# Reading a nanobody interface on a RelE/ParE family toxin

The target is a RelE/ParE family toxin from a type II toxin-antitoxin system. The site is mostly helical, with hydrophobic side chains lying among polar and charged ones.

Target sequence: MSYKVEYTSKARKDLKKLPLDITQGIILSINSIKIDPYSYVKKIKGTKNHPLYTHRVGEHRVILDIEDDRLLIIST

Starting nanobody: QWQLVESGGGLVQAGGSLRLSCTASGFDFSINYMAWYRQTAGNEREWVAFIYKNGNTNYAKSVKGRFTISRDNAKNTVYLQMNSLKPEDTAVYYCATAERLELYDYEIHWGQGTPVTVSS

Co-folded model of the target and the binder:
Amino acid sequence: MSYKVEYTSKARKDLKKLPLDITQGIILSINSIKIDPYSYVKKIKGTKNHPLYTHRVGEHRVILDIEDDRLLIIST
Amino acid sequence: QWQLVESGGGLVQAGGSLRLSCTASGFDFSINYMAWYRQTAGNEREWVAFIYKNGNTNYAKSVKGRFTISRDNAKNTVYLQMNSLKPEDTAVYYCATAERLELYDYEIHWGQGTPVTVSS
Repeated sequence: MSYKVEYTSKARKDLKKLPLDITQGIILSINSIKIDPYSYVKKIKGTKNHPLYTHRVGEHRVILDIEDDRLLIIST
Repeated sequence: QWQLVESGGGLVQAGGSLRLSCTASGFDFSINYMAWYRQTAGNEREWVAFIYKNGNTNYAKSVKGRFTISRDNAKNTVYLQMNSLKPEDTAVYYCATAERLELYDYEIHWGQGTPVTVSS
């Protein structure tokens, strides 16, 4: 069972500005981690009450929130 | 219609090698990121290797040093050279890419897959 991937408005705007193949890399990498995202992300320090995470895709970092069965892509 | 067609799968003994091909049509292959995934029965597809338009690559930890992804833009083809094969590499192998749709959405395109069996 895998997490449902969702993108925020900011994440979508970020992806629109990137070269096509970079965007494709991010999309496909998120698809590959959604079955067990905790194995592929690092927690951001200082997010005491609502932890956020990063996932590295090449030279890009993806900021994401993980709740229950949702993987929310906040920014790239 | 973005189409991806894998070929080159088969039965091979452990320690052997196999080369997979994926031929693309219906889009400009040369500007697209390409990927190989694999799937075992009862599991989700897992990533194997990625290749950017400039030839830069990335590999899953389990295949690094054994598998090599490459592309030939003149032939609209991405390859996966699989060396030192192990029984754990037994899977259906898929090539993939992502199409940018309107309204800031994306569709992942998969081929039909090519089965690989590695016997001990």

Every structure and binding outcome here is computed, and none is measured. Residues are numbered sequentially along each chain, not by an antibody scheme. Each variant edits the nanobody, starting from the best design so far, and is compared with that design.

## CDR3 and CDR1 along the target helix

Briefly, what does R100N do to binding?

Prediction: it impairs it greatly. Arg100 in CDR3 rests against target Leu20, whereas the asparagine variant cannot be placed reliably on the target. Arginine has a long aliphatic stem beneath its charge, so a short, polar amide may lack the reach to cover the leucine.

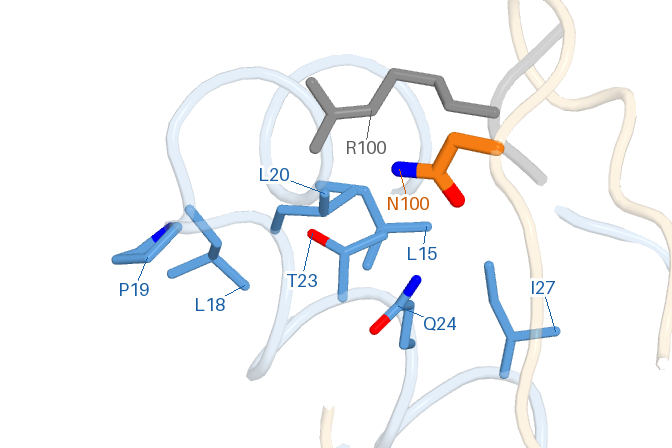
R100N near target Leu20, Thr23 and Gln24, with the old side chain gray, the new one orange and target residues blue. Each close-up shows one of several predicted models, with close polar atoms joined by dashes; a bond that most other predictions lack is treated as absent in the text.

Does the R100Y/Y106I variant represent an improvement in binding?

Prediction: no, a regression. In CDR3, Arg100 meets target Leu20, and Tyr106 lies against target Thr23 and Ile27. The variant has no dependable bound structure. Isoleucine may cover the helix less well than a broad ring, but either edit could be responsible.

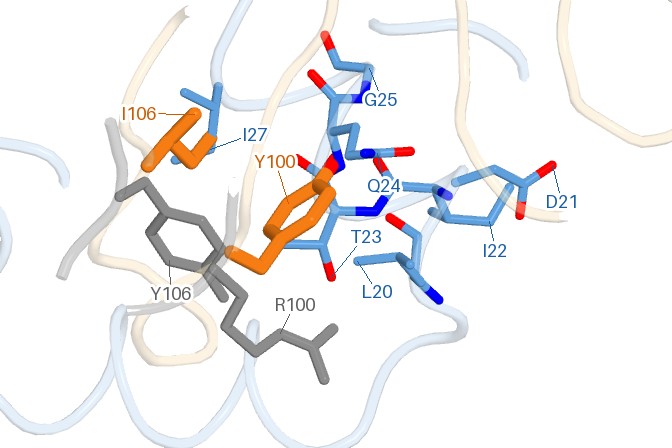
R100Y/Y106I laid onto the earlier design's pose, beside target Leu20, Thr23 and Ile27.

What is the expected binding outcome of N32H?

Prediction: probably diminished binding. Asn32 in CDR1 sits against target Gln24 and hydrogen-bonds to it. With histidine, the nanobody's placement is uncertain. Histidine can also donate and accept hydrogen bonds, but its ring may fit less comfortably than a compact amide. We keep the starting design.

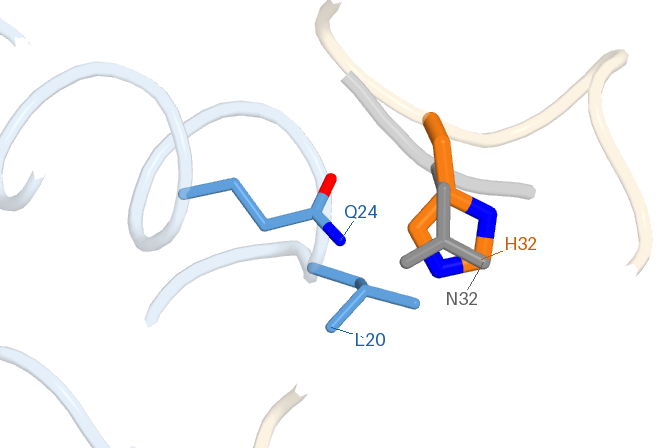
N32H beside target Leu20 and Gln24.

## CDR2 and the aromatic contacts

Rank N58D/Y106W against the best design so far: which binds more strongly?

Prediction: the variant appears far stronger. Asn58 in CDR2 has no lasting partner, while Asp58 forms a salt bridge with target Arg56. In CDR3, Trp106 keeps the tyrosine's contacts with target Thr23 and Ile27 and extends to Leu20 and Gln24. Both charge pairing and the wider indole surface could help, and this variant cannot separate them. We carry both edits forward.

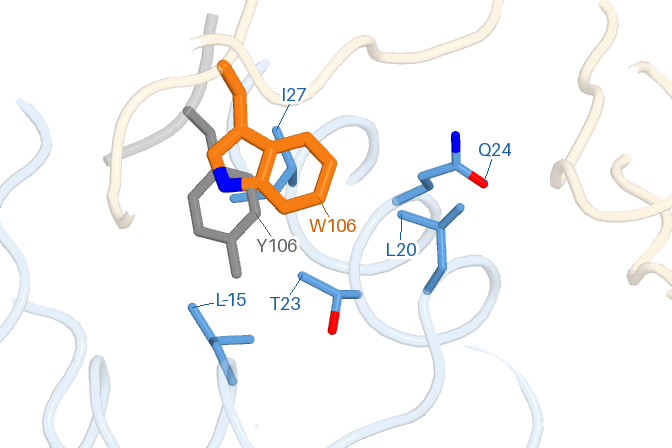
Y106W against target Leu20, Thr23, Gln24 and Ile27.

How would you describe the impact of Y33E/W106L on binding?

Prediction: strongly negative, most likely. Tyr33 in CDR1 spans target Asp21, Gln24, Gly25 and Leu28, with a backbone hydrogen bond to Gln24, while the binder's Trp106 covers the neighbouring helical surface. No trustworthy pose emerges after the edits. Glutamate may bring an unwelcome negative charge near target Asp21, and leucine offers less surface than tryptophan.

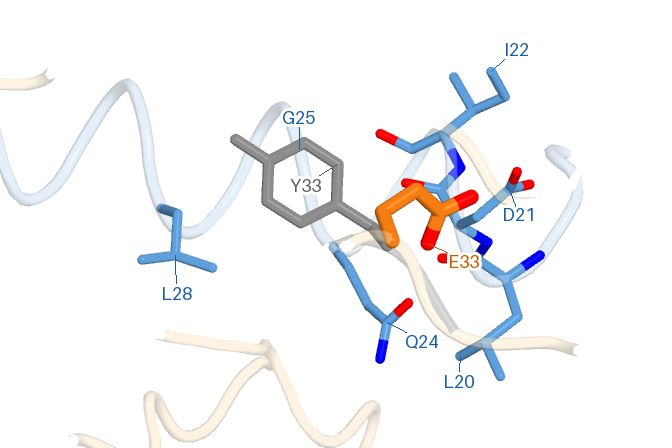
Y33E laid onto the earlier design's pose, near target Asp21, Gln24, Gly25 and Leu28.

In brief, how does Y52W/T97H affect binding?

Prediction: it impairs it severely. Tyr52 in CDR2 leans on target Asp21 and Ile22, and Thr97 in CDR3 hydrogen-bonds to target Gln24. Both replacements are bulkier, so crowding is plausible, although the variant's position is too uncertain to show a clash.

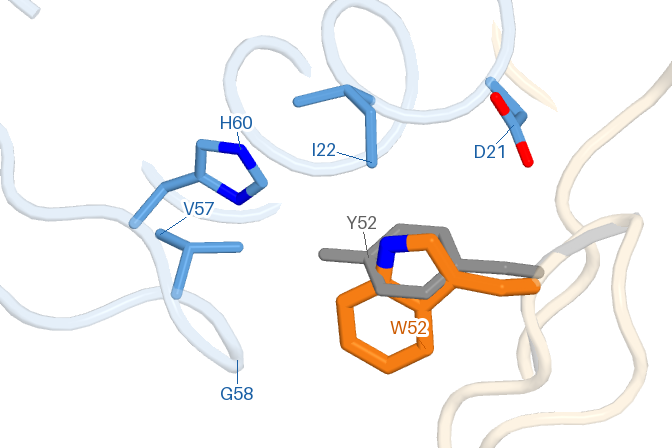
Y52W laid onto the earlier design's pose, near target Asp21, Ile22 and Val57.

## Polar contacts with target Asp21, Gln24 and Arg56

With Asp58 and Trp106 now in the binder, does N32H represent an improvement?

Prediction: no, a regression. This time a pose is available, and the binder's His32 touches and hydrogen-bonds to target Gln24 just as Asn32 does. The contacts therefore do not explain the loss. Still, the predictions prefer asparagine to histidine in both backgrounds.

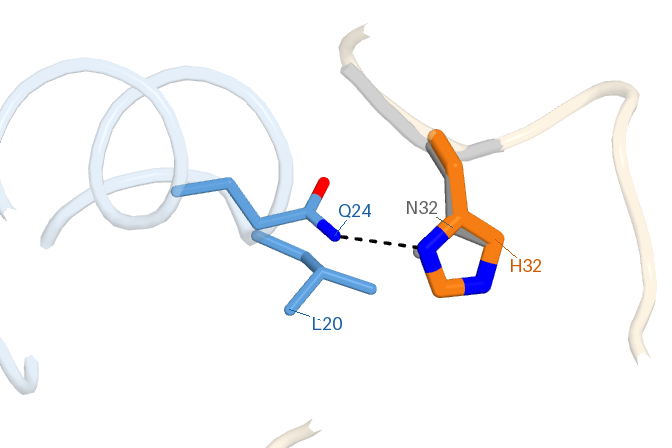
N32H with target Leu20 and Gln24.

What binding outcome should we expect from N32H/K53N?

Prediction: probably much diminished binding. The binder's Asn32 engages target Gln24, while Lys53 in CDR2 contacts target Asp21 and makes a backbone hydrogen bond to it. The variant settles into no clear arrangement. Its loss exceeds that of N32H alone, suggesting that lysine's length or positive charge is useful beside the aspartate.

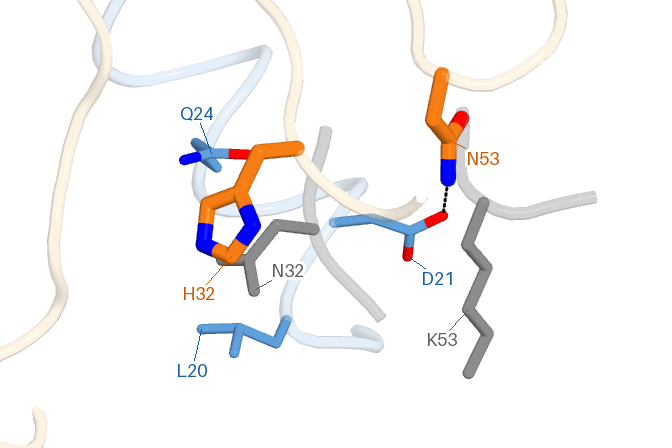
N32H/K53N near target Leu20, Asp21 and Gln24.

Which binds more strongly, D58E/W106Y or the best design so far?

Prediction: the best design so far, by a wide margin. The binder's Asp58 pairs with target Arg56, and its Trp106 reaches from target Leu20 to Ile27; the replacements' contacts cannot be assigned reliably. Glutamate keeps the charge but adds length, and tyrosine restores the smaller starting ring. Either could cost binding, however conservative it looks.

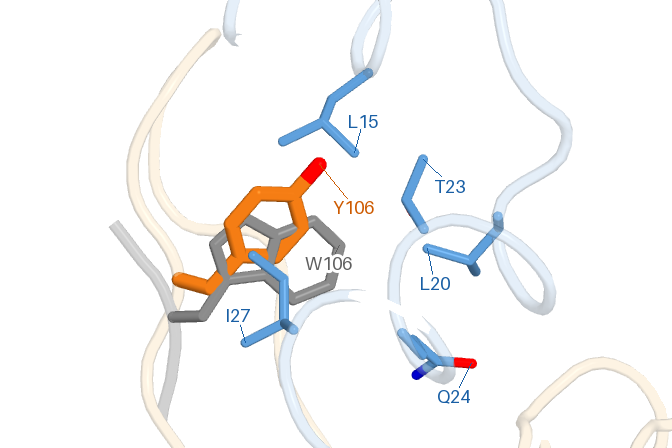
W106Y beside target Leu20, Thr23, Gln24 and Ile27.

How would you describe the effect of N32T/D58Q?

Prediction: very negative, most likely. The binder's Thr32 only grazes target Asp21 and Gln24, without asparagine's hydrogen bond. Its neutral Gln58 gives up the salt bridge to target Arg56 and merely brushes Gly58. Framework Tyr37 also loses its packing against target Leu28, so the damage may be spread across the interface.

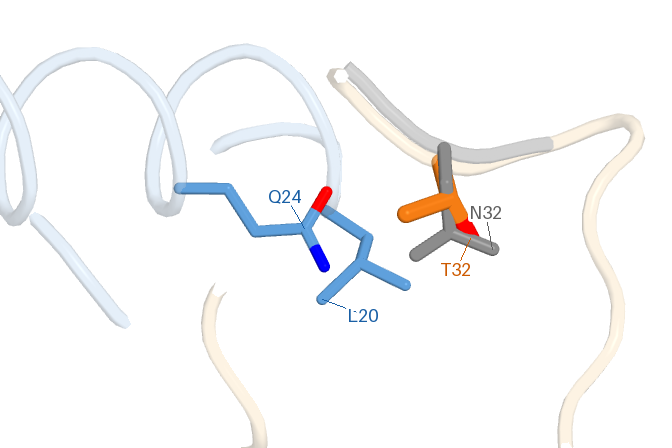
N32T near target Leu20 and Gln24.

## The surface around target Leu28

Briefly, what does A96L do to binding?

Prediction: it impairs it greatly. Ala96 in CDR3 is only just in contact with target Leu28, and the leucine variant yields no convincing complex. A faint contact need not mean spare room: the larger side chain may crowd the interface or disturb the base of the loop.

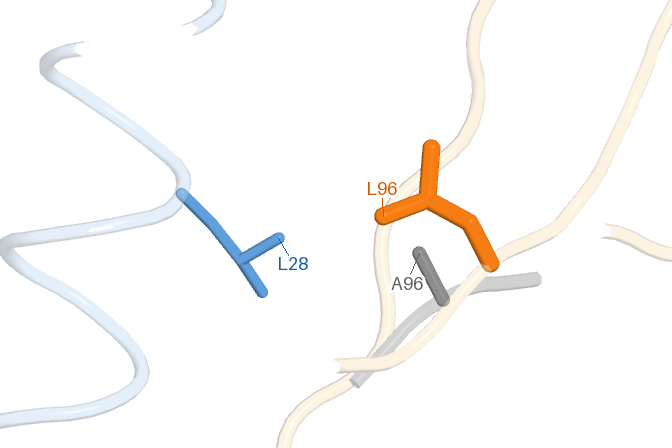
A96L beside target Leu28.

Does Y33L represent an improvement in binding?

Prediction: yes, an improvement. Leu33 in CDR1 retains the packing with target Asp21 and Gln24 and the backbone hydrogen bond to Gln24. It gives up target Gly25 and Leu28, which the binder's Phe50 now covers. Framework Tyr37 stops packing against target Leu28 and Ser32 but gains a hydrogen bond to Ser32.

The smaller side chain may let its neighbours settle more favorably on the helix. Notice that the predicted gain comes even though the binder's Asp58 loses its salt bridge to target Arg56. We carry Y33L forward.

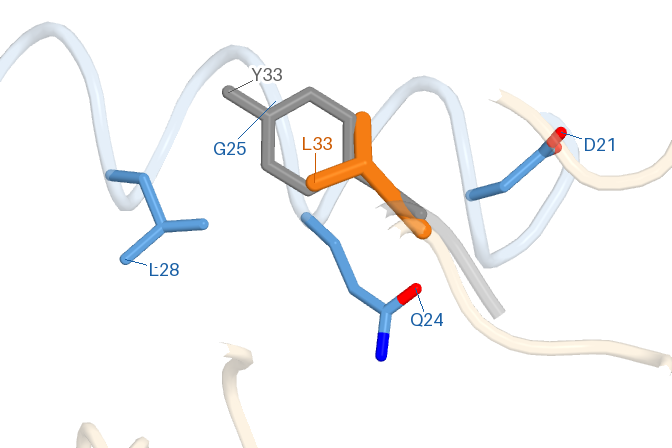
Y33L against target Asp21, Gln24, Gly25 and Leu28.

What is the expected binding outcome of I108M?

Prediction: probably diminished binding. Ile108 in CDR3 meets target Leu28 and Asn31; methionine keeps both and adds Ile27. Meanwhile, the binder's Ala98 shifts its packing from target Gln24 to Leu28. That shift, or the cost of ordering a flexible methionine, may outweigh the added contact.

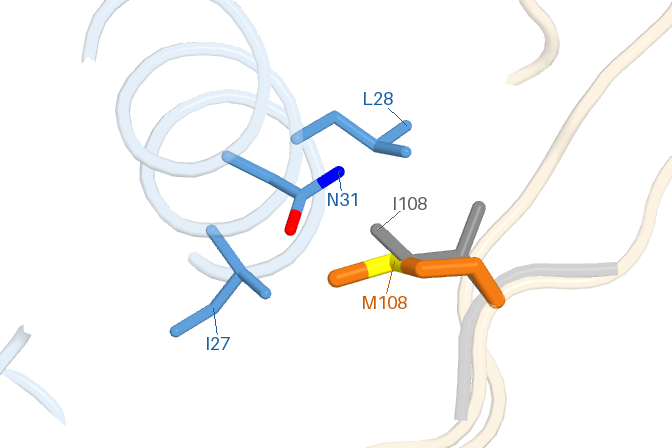
I108M beside target Ile27, Leu28 and Asn31.

## The CDR loops across the helical face

Rank N32Y/W106Q against the best design so far: which binds more strongly?

Prediction: the best design so far is much stronger. The binder's Tyr32 moves onto target Leu20, abandoning asparagine's hydrogen bond to Gln24. Its Gln106 keeps target Gln24 and Ile27 but misses Leu20 and Thr23.

Elsewhere in the binder, Ile31 leaves target Leu20, Tyr37 loses its hydrogen bond to the backbone of target Leu28, and Ala98 trades packing against target Gln24 for Leu28. Lost hydrogen bonds and reduced hydrophobic cover could both contribute.

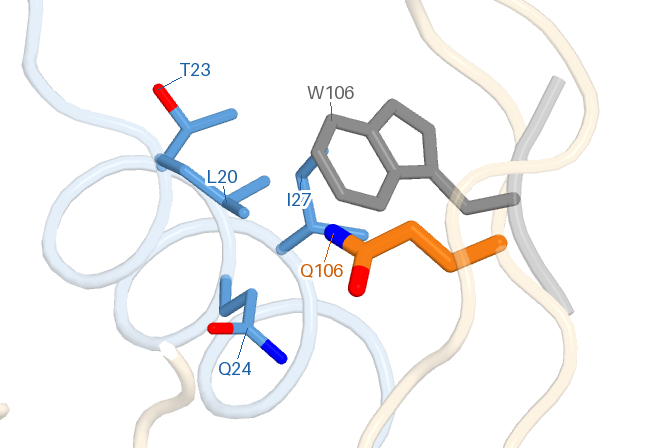
W106Q near target Leu20, Thr23, Gln24 and Ile27.

How would you describe the impact of L33I/D58Y?

Prediction: strongly negative, most likely. The binder's Ile33 keeps its hold on target Gln24 but exchanges Asp21 for Leu28. Its Tyr58 finds no stable partner, where Asp58 lightly touches target Gly58.

The binder also loses the hydrogen bonds from Tyr37 to target Ser32 and from Lys53 to target Asp21, plus Phe50's contact with target Gly25. New hydrogen bonds from Glu44 to target Ser2 and Thr97 to target Gln24, with Trp47 against target Ser32, do not compensate. Isoleucine branches nearer the backbone than leucine and may shift the fit, but the tyrosine could also be responsible.

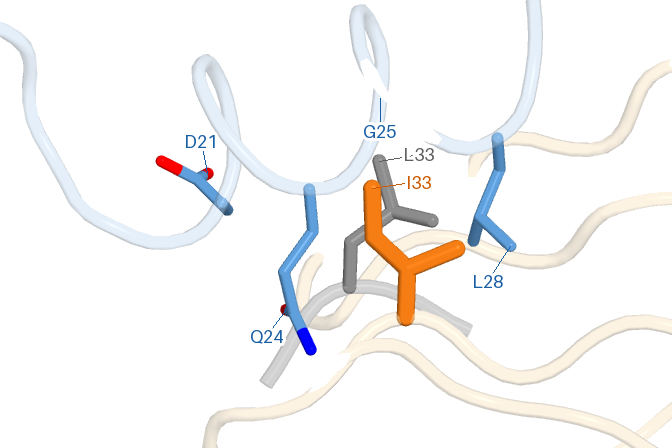
L33I against target Asp21, Gln24, Gly25 and Leu28.

In short, what does D58T/Y104F do to binding?

Prediction: no appreciable effect. The binder's Thr58 skims target Gly58 as aspartate does, and Phe104 in CDR3 preserves tyrosine's contact with target Arg12. Neither the charge nor the ring hydroxyl seems essential in this background, although opposing effects could cancel. We do not carry these edits forward.

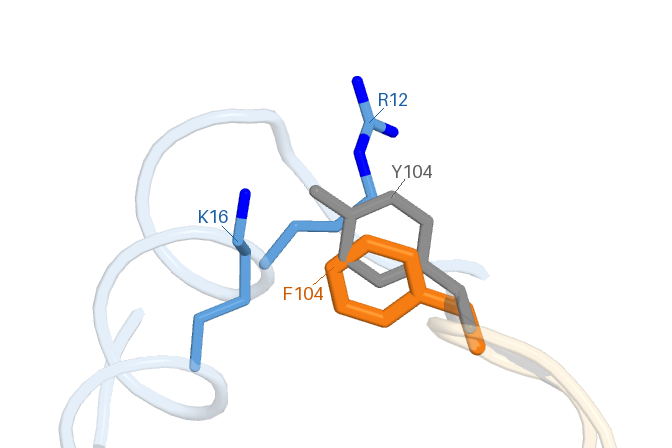
Y104F near target Arg12 and Lys16.

Does N32Y/Y52H represent an improvement in binding?

Prediction: no, a large regression. The binder's Tyr32 lies against target Leu20 and Gln24 without asparagine's hydrogen bond. Its His52 keeps target Asp21 and adds a hydrogen bond there, but loses tyrosine's contact with target Ile22.

Elsewhere in the binder, Thr97 gains a hydrogen bond to target Gln24, Ile31 leaves target Leu20, and Lys53 loses its backbone hydrogen bond to target Asp21. Both variants containing N32Y lose that Ile31 contact, suggesting that the ring displaces its neighbour.

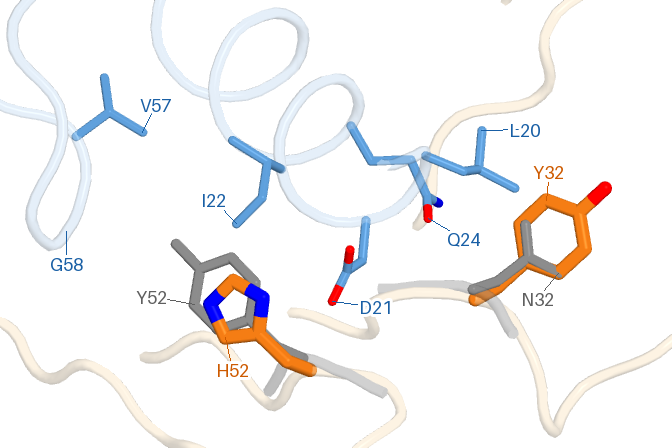
N32Y/Y52H near target Leu20, Asp21, Ile22 and Gln24.

## The interface as a whole

The best design overall carries Y33L/N58D/Y106W. It is predicted to bind far better than the start, with moderate confidence in the modelled interface.

Final nanobody: QWQLVESGGGLVQAGGSLRLSCTASGFDFSINLMAWYRQTAGNEREWVAFIYKNGNTDYAKSVKGRFTISRDNAKNTVYLQMNSLKPEDTAVYYCATAERLELYDWEIHWGQGTPVTVSS

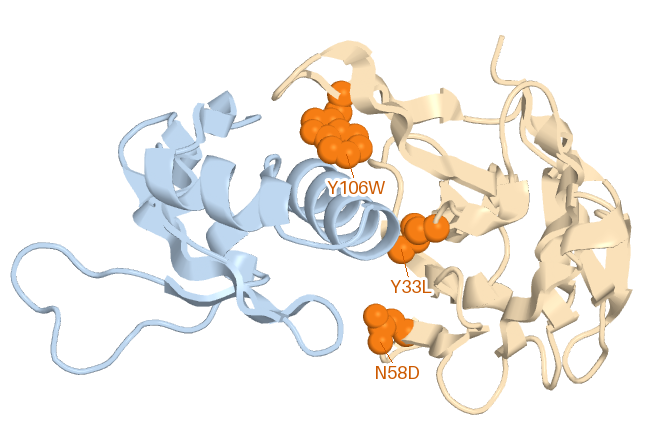
The final complex, with the target pale blue, the binder pale orange and the Y33L/N58D/Y106W side chains as orange spheres.

So what does this target want from a binder? The predictions favor hydrogen bonds to target Gln24, surrounded by close packing along the helix. The binder supplies those bonds through a compact amide at Asn32 and backbone interactions at Leu33 and Ala98. Leucine is preferred to tyrosine at binder position 33, the only predicted gain traced to a single edit.

They also favor a broad tryptophan at binder position 106, spanning target Leu20 to Ile27, though that position always changes alongside another. The binder's Tyr52 and Lys53 hold target Asp21, while its Tyr37, Phe50 and Ile108 surround target Leu28. Keep a small alanine at binder position 96, isoleucine rather than methionine at 108, and arginine rather than asparagine at 100. Asp58 arrives with a large predicted gain, but its salt bridge is absent from the final model, where D58T/Y104F is tolerated.

The predictions argue against rings at binder position 32 and bulk at 96. On the weaker evidence of paired edits, they also discourage glutamate or isoleucine at 33, smaller side chains at 106, and replacing Tyr52 or Lys53. Throughout, they favor a well-seated helix over an extra contact that disrupts its neighbours.